# Side-chain changes in a minibinder against a bacterial SCO family protein

The target is an SCO family protein from bacteria.

Target sequence: MQNKLTQSAAKLLLAVAVLAGCQSRDSSFKGTELPEMEFKDFTLTDQNGQRFTLGEQEGKVTLMFFGFTYCPDVCPLTLSTWKKVRESLTEDEAQKVEFVYITVDPERDTPEKLKAHLAVFHPDFIGLTGTQEELQPVYAGYGVYREKDQISDSATGYLVNHTASIYLLDRNGIWKLKHSNDARPEDIVHDIRLLLKY

Starting minibinder: KISDYLDRLDEKNYDEEFRRLIIFWIFLNYLLDNPDSEAFEEFGLDKEEDDKGFKKLLDDPEVAEEFMEENMDEIEEFLREQ

This is the structural model for those sequences.
């Protein structure tokens, strides 16, 4: 009664459905995809003086940005974009997403300064600082360029030239994507939602 | 010095809400770097009380937003004199 043709037709229909679903994924990410990266753990001090370890962030998508509190405009602009991203997430989504701001200026950026500056945008934003010994491997691992601007060398008025990309880490803490600091909030939200599926 | 930075900020033509956030960022750095400033008295920012004044400004985004709405013109004027 049952024959191989009916089973072969069912398998063929299933294969077609899978292929059609895969077709929609070629235009999926809006940010720049990275080659396969290894997990790069770190432990730093957050804005409340507590230790933050990336590998302990159980199944969360992480946005990372490297900035500082004396940054003239690119850092507050990025954080304004992050505020819009956070406000676009549902409550369930937001619980699985972390917004992590890592200082490139540990000499001036205390936990208290990070807390004050980030809280203006959203209370859930995490600010990280540490010693130079703790931060240097993080900069190297994520390809972060930083250099003090010697032209503005007054007693406390220096600027820091630095990489201004937004990093997106998947739920395993692996760096998958980057966006420019002027990315549209909706493109970042789109990519967050894709990363949450995996 | 701060006044020069604020003049360059005005040349960028940011929307007013974003401009106010940048000015408030500068103000927070000023307060944290100058714990003996007259700004604490001028703006009613008591440093000794955990649930009022300066600590609340740093910890509660609704307090910070209300403070900015009530004081932004005075904050900018103060900063231009520094």
């Amino acid at each position: 009664m049952q024959n191989k043709l009916t089973q072969s037709a069912a398998k063929l229909l299933l294969a077609v459905a899978v292929l059609a679903g895969c077709q929609s994924r070629d235009s999926s990410f809006k940010g720049t995809e990275l080659p396969e990266m290894e997990f790069k753990d770190f432990t730093l001090t957050d804005q409340n003086g507590q230790r933050f370890t990336l590998g302990e962030q159980e199944g969360k998508v992480t946005l990372m940005f490297f900035g500082f509190t004396y940054c003239p405009d690119v850092c507050p602009l990025t954080l304004s974009t992050w505020k819009k991203v956070r406000e676009s997430l549902t409550e369930d989504e937001a619980q699985k997403v972390e917004f992590v701001y890592i200082t490139v200026d540990p000499e001036r950026d205390t936990p208290e300064k990070l807390k004050a500056h980030l809280a203006v945008f959203h209370p859930d934003f995490i600010g990280l600082t540490g010693t130079q010994e703790e931060l240097q491997p993080v900069y190297a691992g994520y390809g972060v360029y930083r250099e003090k601007d010697q032209i503005s060398d007054s007693a406390t008025g220096y600027l820091v030239n630095h990489t201004a990309s937004i990093y997106l880490l998947d739920r395993n803490g692996i760096w998958k994507l980057k966006h420019s600091n002027d990315a549209r909030p909706e493109d970042i939200v789109h990519d967050i939602r894709l990363l949450l599926k995996y | 010095k701060i006044s020069d930075y604020l003049d360059r900020l005005d040349e960028k033509n940011y929307d007013e809400e974003f401009r106010r956030l940048i000015i408030f960022w500068i103000f927070l750095n000023y307060l944290l770097d100058n714990p003996d400033s007259e700004a604490f008295e001028e703006f009613g920012l008591d440093k000794e009380e955990d649930d009022k004044g300066f600590k609340k400004l740093l910890d509660d985004p609704e307090v910070a937003e209300e403070f900015m709405e009530e004081n932004m013109d005075e904050i900018e004027e103060f900063l231009r004199e520094q």

All structures and changes in binding described here come from prediction, not measurement.

## Step 1: Ile22→Met

In the modelled complex, the Ile22→Met variant binds less favorably than the parent sequence, here the starting design. Ile22, in the binder's second helix, rests against target Asp73 and Pro76. The variant yields no reliable binding arrangement, so the contacts of methionine are unknown. A compact, branched side chain may suit this site better than a long, flexible one. Isoleucine stays.

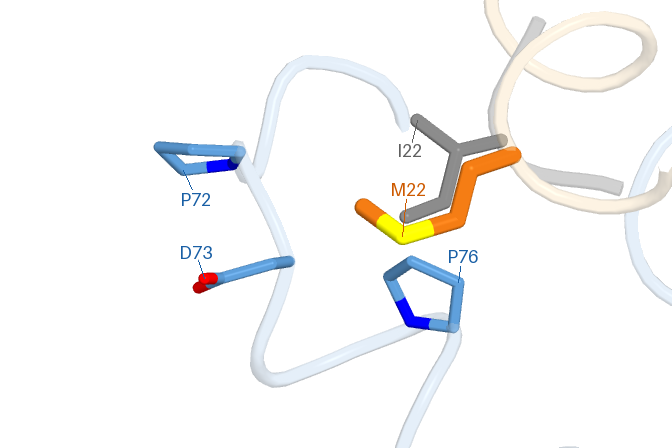
Ile22→Met beside target Pro72, Asp73 and Pro76, with the old side chain in gray, the new one in orange and target residues in blue. Only one of the repeated predictions is pictured each time, with dashes for its possible hydrogen bonds; the text goes by what most predictions agree on, which may be fewer bonds.

## Step 2: Leu32→Phe

The model indicates that Leu32→Phe strengthens the interface. Leucine, farther along helix 2, lies against target Glu112 and Lys113. Phenylalanine keeps both and reaches Ala116, so its broad ring probably covers more of the target helix. Binder Asn29 trades a hydrogen bond to target Thr69 for one to Lys113, while binder Asp33 loses its salt bridge to that lysine. Binder Leu21 also meets target Phe121. The change is carried forward.

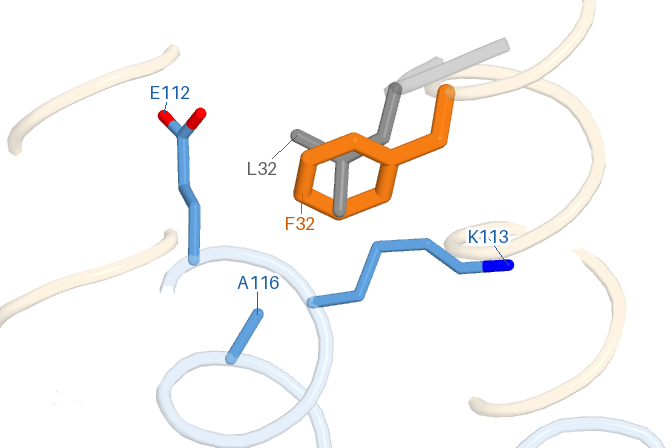
Leu32→Phe with target Glu112, Lys113 and Ala116.

## Step 3: Leu57→Ile

Predicted affinity following Leu57→Ile is essentially unchanged. Neither isomer makes lasting contact with the target from this position in binder helix 4. Binder Tyr14 stops packing against target Asp73, at no evident cost. The parent sequence is kept.

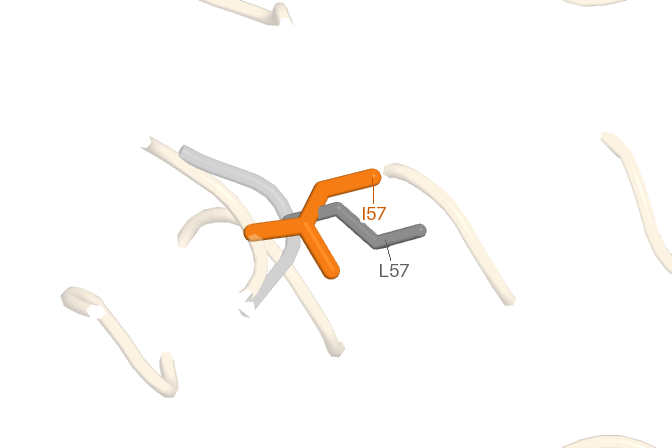
Leu57→Ile, with no target residue near enough to be shown.

## Step 4: Leu58→Ile

Computed binding after Leu58→Ile is better than that of the parent sequence. In binder helix 4, leucine touches target Glu112 and Ala116, whereas isoleucine touches only Ala116. The contacts therefore do not explain the gain, although branching nearer the backbone might give a closer fit. Ile58 joins Phe32 in the parent sequence.

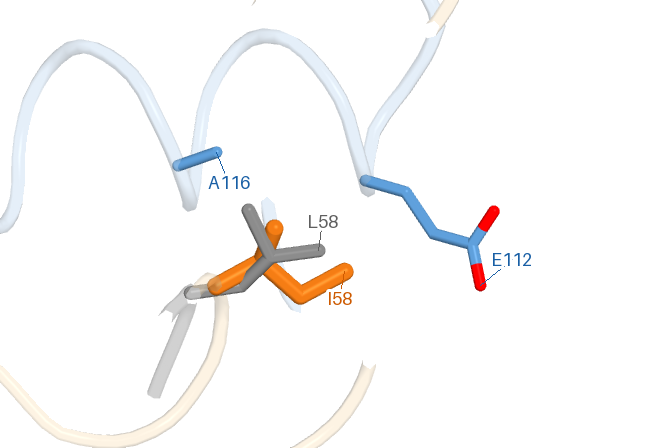
Leu58→Ile with target Glu112 and Ala116.

## Step 5: Tyr5→Arg

The predicted effect of Tyr5→Arg on binding is neutral. From binder helix 1, tyrosine leans on target Pro72 and hydrogen-bonds to its backbone. Arginine gives up both interactions and only grazes target Tyr70. Aromatic rings often pair well with proline, but this pairing appears dispensable. Tyrosine stays.

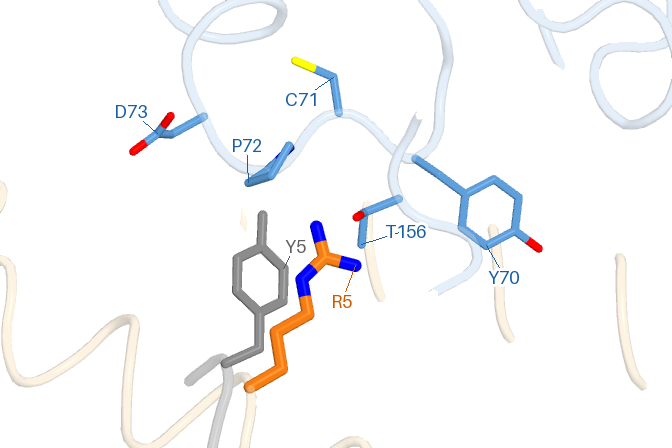
Tyr5→Arg near target Tyr70, Cys71, Pro72, Asp73 and Thr156.

## Step 6: Asp59→Asn

In the modelled complex, the Asp59→Asn variant binds about as favorably as the parent sequence. The salt bridge from binder helix 4 to target Lys115 becomes a hydrogen bond. An amide can still accept a bond from lysine, which suggests that a neutral polar partner suffices here. The change is not adopted.

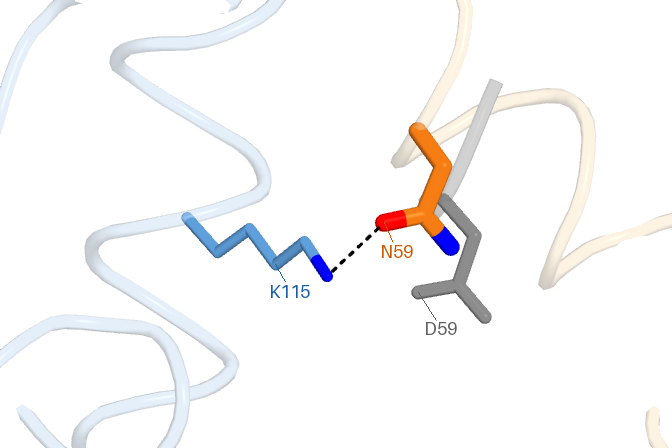
Asp59→Asn with target Lys115.

## Step 7: Leu57→Ile alongside Ile58

The model indicates that Leu57→Ile, now made next to Ile58, leaves the interface about as strong as before. Again, neither residue at binder position 57 stays in touch with the target. Neighboring Ile58 picks up a contact with target Lys115, without apparent benefit. Leucine is retained.

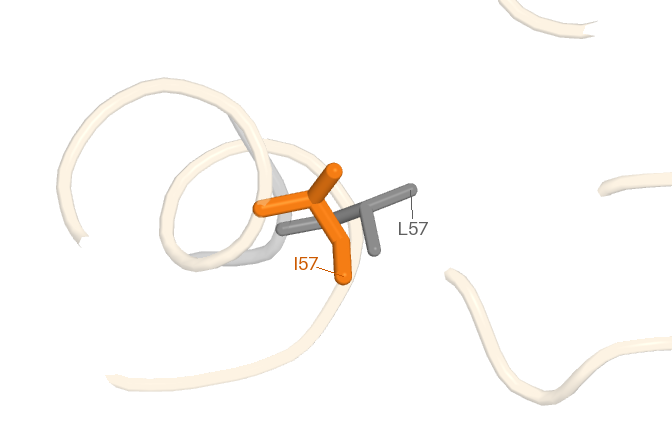
Leu57→Ile, with no target residue within drawing distance.

## Step 8: Phe32→His

Predicted affinity following Phe32→His is much lower. The binder's phenylalanine spans target Glu112, Lys113 and Ala116, but histidine holds only Lys113. Its smaller, more polar ring is probably a poor cover for the alanine and the hydrocarbon portions of the charged side chains. Binder Trp25 shifts its hydrogen bonding from the backbone of target His117 to that of Thr69 and Cys71, and binder Asp33 settles against target Tyr70. Phe32 stays.

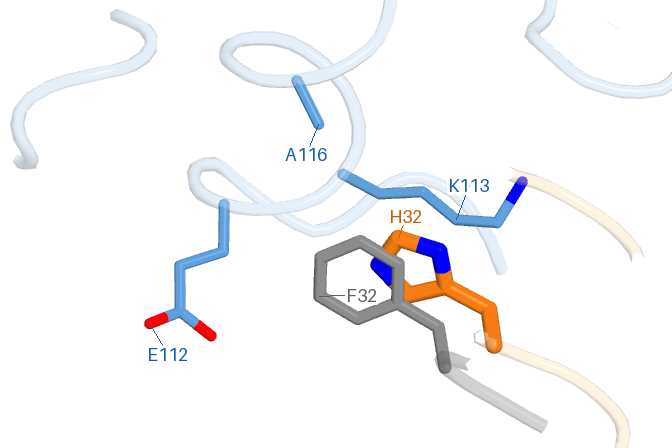
Phe32→His with target Glu112, Lys113 and Ala116.

## Step 9: Glu48→Asp/Asp59→Asn/Glu62→Asp

Computed binding after Glu48→Asp/Asp59→Asn/Glu62→Asp is on par with that of the parent sequence. Binder positions 48, in a loop, and 62, in helix 5, keep their charge and make no persistent target contact in either form. Asn59 again replaces the salt bridge to target Lys115 with a hydrogen bond, consistent with step 6. None of the changes is kept.

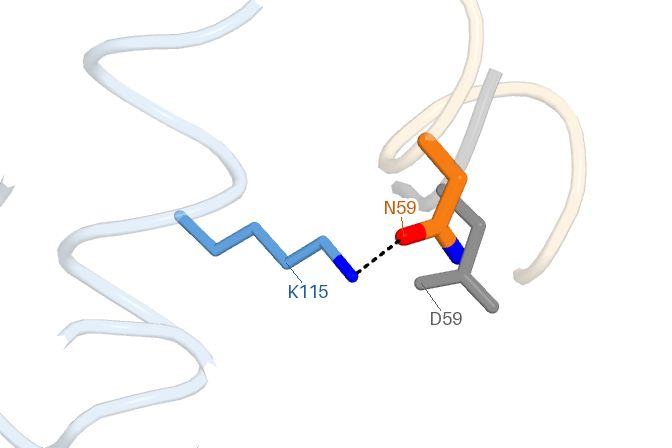
Asp59→Asn, one of the combined changes, with target Lys115.

## Step 10: Lys12→Glu/Tyr14→Phe/Ile58→Ala

The predicted effect of Lys12→Glu/Tyr14→Phe/Ile58→Ala is a reduction in binding. Target Asp73 loses its salt bridge with Lys12 of binder helix 1 and its hydrogen bond with Tyr14 in the following loop. Glutamate carries the same charge as aspartate, and phenylalanine, though still packed against it, has no hydroxyl. Ala58 meets target Ala116 with a smaller side chain, and binder Asn29 gains contact with target Thr69.

Depriving Asp73 of polar partners is a plausible cause, but it cannot be separated from the truncation at position 58. The parent sequence stands.

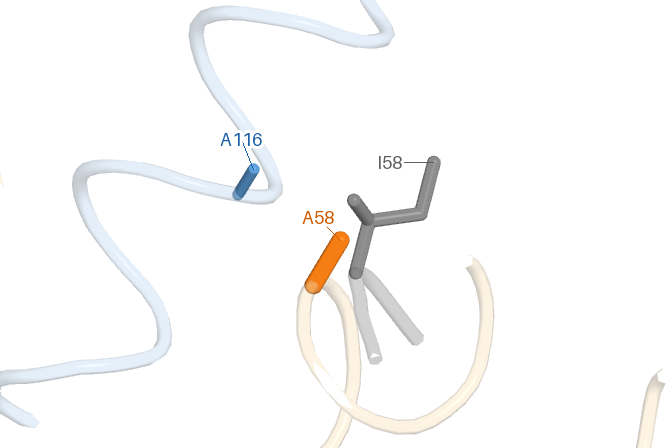
Ile58→Ala, one of the combined changes, with target Ala116.

## Step 11: Phe18→Trp/Phe24→Tyr/Pro61→Ala

In the modelled complex, the Phe18→Trp/Phe24→Tyr/Pro61→Ala variant binds more favorably than the parent sequence. In binder helix 2, Phe18 touches target Pro76, Leu77 and Ser80, while tryptophan touches only Leu77. Tyr24 preserves the contact with target Val120, and Ala61, in helix 5, preserves that with target Pro123.

Binder Tyr14 and Ile22 now also reach Leu77, with Ile22 leaving Pro76. Binder Trp25 exchanges a hydrogen bond to the backbone of target His117 for one to that of Thr69. Gathering nonpolar groups around Leu77 may help, as may alanine's helical preference, but no single change can be credited. All three are carried forward.

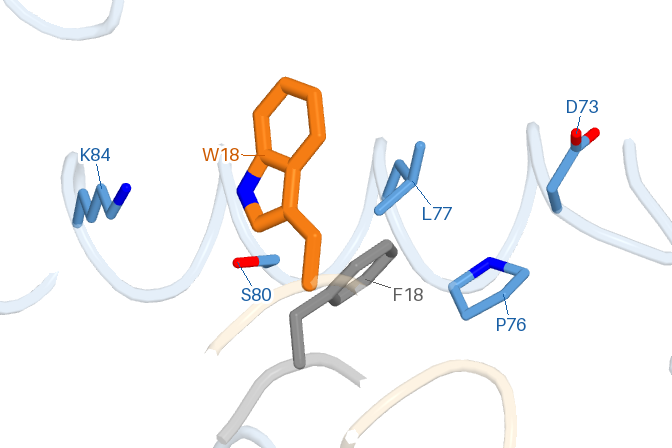
Phe18→Trp with target Asp73, Pro76, Leu77, Ser80 and Lys84.

## Step 12: Phe32→Val

The model indicates that Phe32→Val greatly weakens the interface. Like histidine, valine retains target Lys113 but loses Glu112 and Ala116. Binder Ile58, Ala61 and Ala64 also part from target Glu112, Pro123 and Ala119, respectively. New links from binder Asn29 to target Thr69 and a restored Asp33 salt bridge to Lys113 evidently do not compensate. Taken together, the variants suggest that position 32 needs reach as well as nonpolar character. Phenylalanine stays.

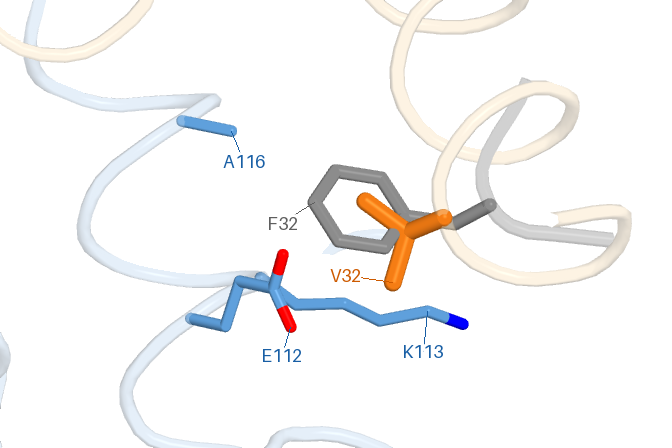
Phe32→Val with target Glu112, Lys113 and Ala116.

## Step 13: Leu57→Ala

Predicted affinity following Leu57→Ala is lower. Both binder residues merely brush target Ala119, so direct contacts do not account for the loss. Since isoleucine is tolerated, bulk at this position may support the binder's own fold. Leu57 is retained.

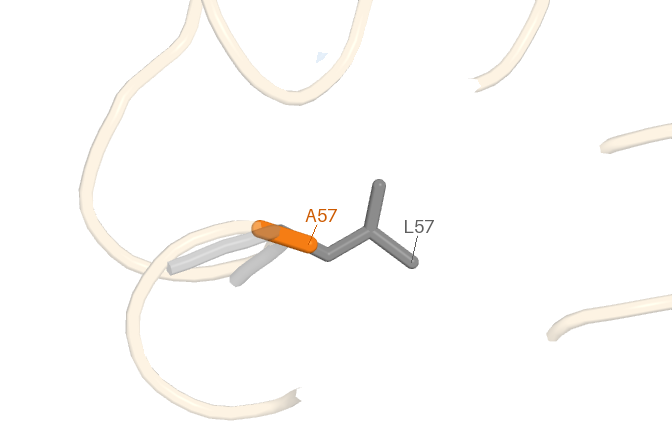
Leu57→Ala, with no target residue close enough to appear.

## Step 14: Tyr5→Arg/Leu21→Met/Trp25→Gln

Computed binding after Tyr5→Arg/Leu21→Met/Trp25→Gln is comparable to that of the parent sequence. Trp25, in the middle of binder helix 2, packs against target Thr69, Cys75, Pro76, Leu79, His117 and Phe121, and hydrogen-bonds to the backbone of Thr69 and Cys71. Glutamine keeps only His117 and Phe121, forming hydrogen bonds to the histidine's side chain and backbone. Met21 adds target Val120 to leucine's contact with Phe121, binder Ile22 regains target Pro76, and Arg5 leaves target Pro72.

The new interactions may offset the loss of the indole ring, although glutamine is not tested alone. The parent sequence is kept.

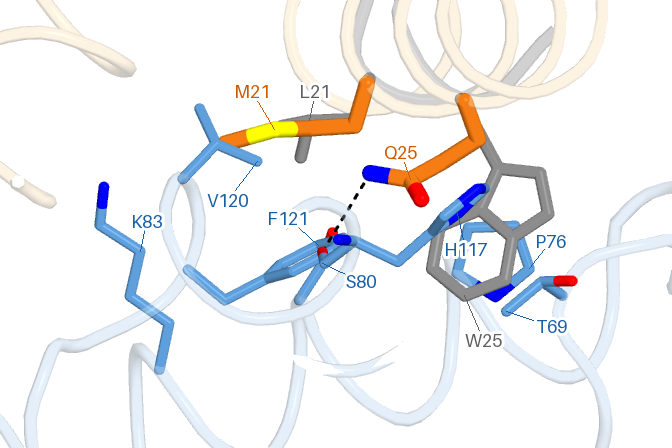
Trp25→Gln/Leu21→Met with target Thr69, Pro76, Ser80, Lys83, His117, Val120 and Phe121.

## Step 15: Ile22→Leu/Leu57→Met/Ile58→Met

The predicted effect of Ile22→Leu/Leu57→Met/Ile58→Met is weaker binding. Binder residue 22 moves from target Asp73 and Leu77 to Pro76, and binder Lys12 and Tyr14 lose hold of Asp73 too. Met58 keeps target Ala116 but drops Glu112 and Lys115, and Met57 loses the faint contact with target Ala119. Binder Trp18 gains target Pro76 and Ser80, and binder Leu21 gains Val120.

Disruption around Asp73 may again be responsible, though any of the changes could contribute. None is adopted.

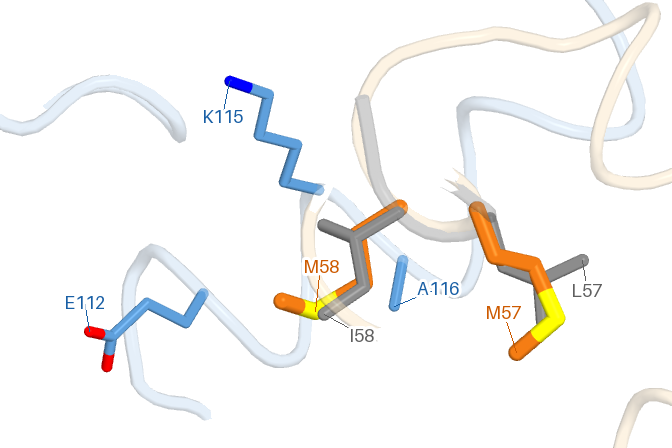
Ile58→Met/Leu57→Met with target Glu112, Lys115 and Ala116.

## Step 16: Tyr14→Met/Leu21→Gln/Asp33→Pro

In the modelled complex, the Tyr14→Met/Leu21→Gln/Asp33→Pro variant binds far less favorably than the parent sequence. Met14 abandons tyrosine's hydrogen bond to target Asp73 and its packing against Asp73 and Leu77. Gln21 sets a polar amide against target Phe121. Pro33 loses aspartate's hydrogen bond to target Tyr70, scarcely touches that residue and may distort binder helix 2.

Elsewhere, binder Ile22 slips from target Leu77 to Pro76, the Trp25 backbone loses its bond to target His117, and binder Ala64 leaves target Ala119. Binder Glu17 gains a salt bridge to target Lys83. With several plausible liabilities, the loss cannot be apportioned. The parent sequence stands.

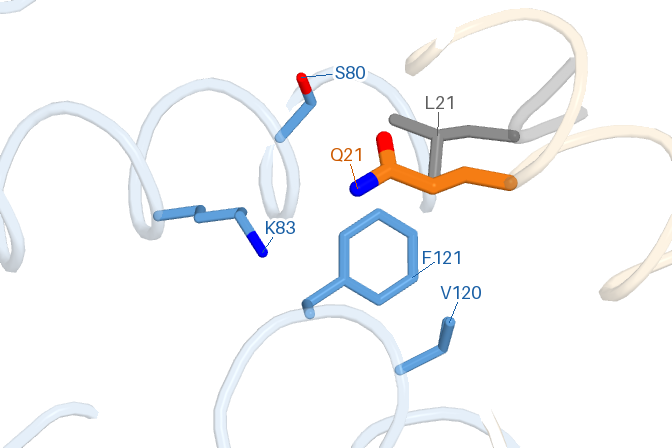
Leu21→Gln with target Ser80, Lys83, Val120 and Phe121.

## Step 17: Glu17→Arg

The model indicates that Glu17→Arg weakens the interface. Glutamate, in binder helix 2, only skims target Ser80 and Lys84. Arginine brings a positive charge close to that lysine, and repulsion is the likely cost. Even a residue making little contact can matter through its charge. Glu17 stays.

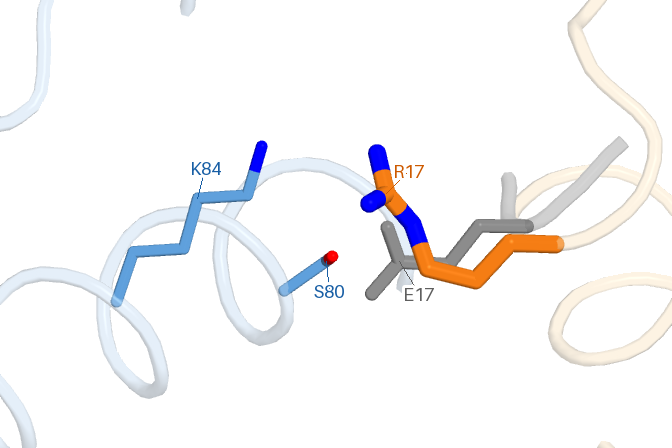
Glu17→Arg with target Ser80 and Lys84.

## Step 18: Ile22→Met alongside Trp18

Predicted affinity following Ile22→Met, now made in the Trp18 background, is lower. The binder's isoleucine rests against target Asp73 and Leu77, whereas methionine meets Pro76 instead, as leucine does in step 15. Binder Tyr14 also loses Leu77, and binder Ala64 loses target Ala119. Isoleucine's branched shape probably helps organize the packing around Leu77, and it is retained.

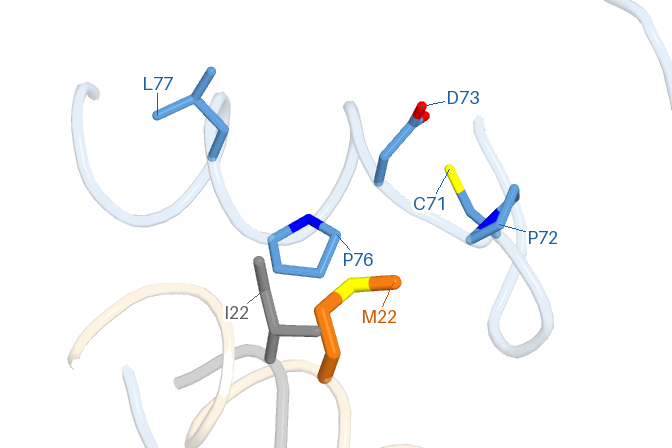
Ile22→Met with target Cys71, Pro72, Asp73, Pro76 and Leu77.

## The resulting design

The best design comes from step 11 and carries Phe18→Trp/Phe24→Tyr/Leu32→Phe/Leu58→Ile/Pro61→Ala. It is predicted to bind far better than the starting design, and its interface is modelled with confidence.

Final sequence: KISDYLDRLDEKNYDEEWRRLIIYWIFLNYLFDNPDSEAFEEFGLDKEEDDKGFKKLIDDAEVAEEFMEENMDEIEEFLREQ

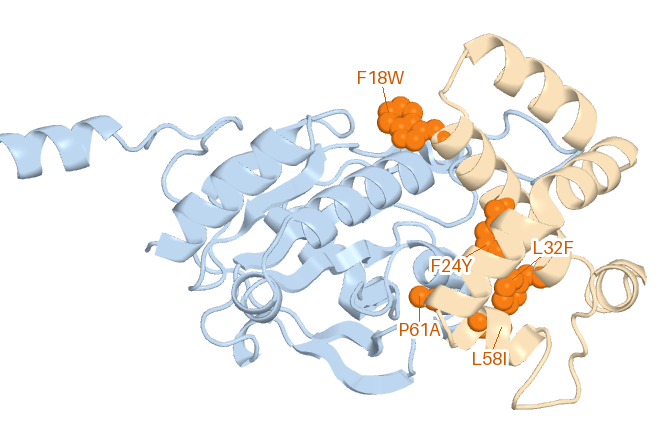
The whole final complex, with the target in pale blue, the binder in pale orange and side chains that differ from the start as orange spheres.

## What the predictions favor against this target

The clearest preference is for a large nonpolar ring at binder position 32, covering target Glu112, Lys113 and Ala116. Phenylalanine outperforms leucine, while histidine and valine fare much worse than phenylalanine. Isoleucine is favored at position 58, beside Ala116, and at position 22, against target Asp73 and Leu77.

The predictions also support keeping Lys12 and Tyr14 as polar partners for Asp73, and the set of Trp18, Tyr24 and Ala61 facing target Leu77, Val120 and Pro123, although this evidence comes from combined changes. Trp25 makes the broadest contact, yet glutamine is tolerated there in a variant that also carries Met21 and Arg5. Position 21 appears to suit a nonpolar side chain against target Phe121. Position 5 accepts arginine, and position 59 accepts either an acid or an amide opposite target Lys115.

The changes to avoid are methionine at position 22, a small or polar residue at 32, alanine in place of the bulky residue at 57, and a positive charge at 17, near target Lys84. Glutamine at 21 and proline at 33 also warrant caution, though neither is tested alone.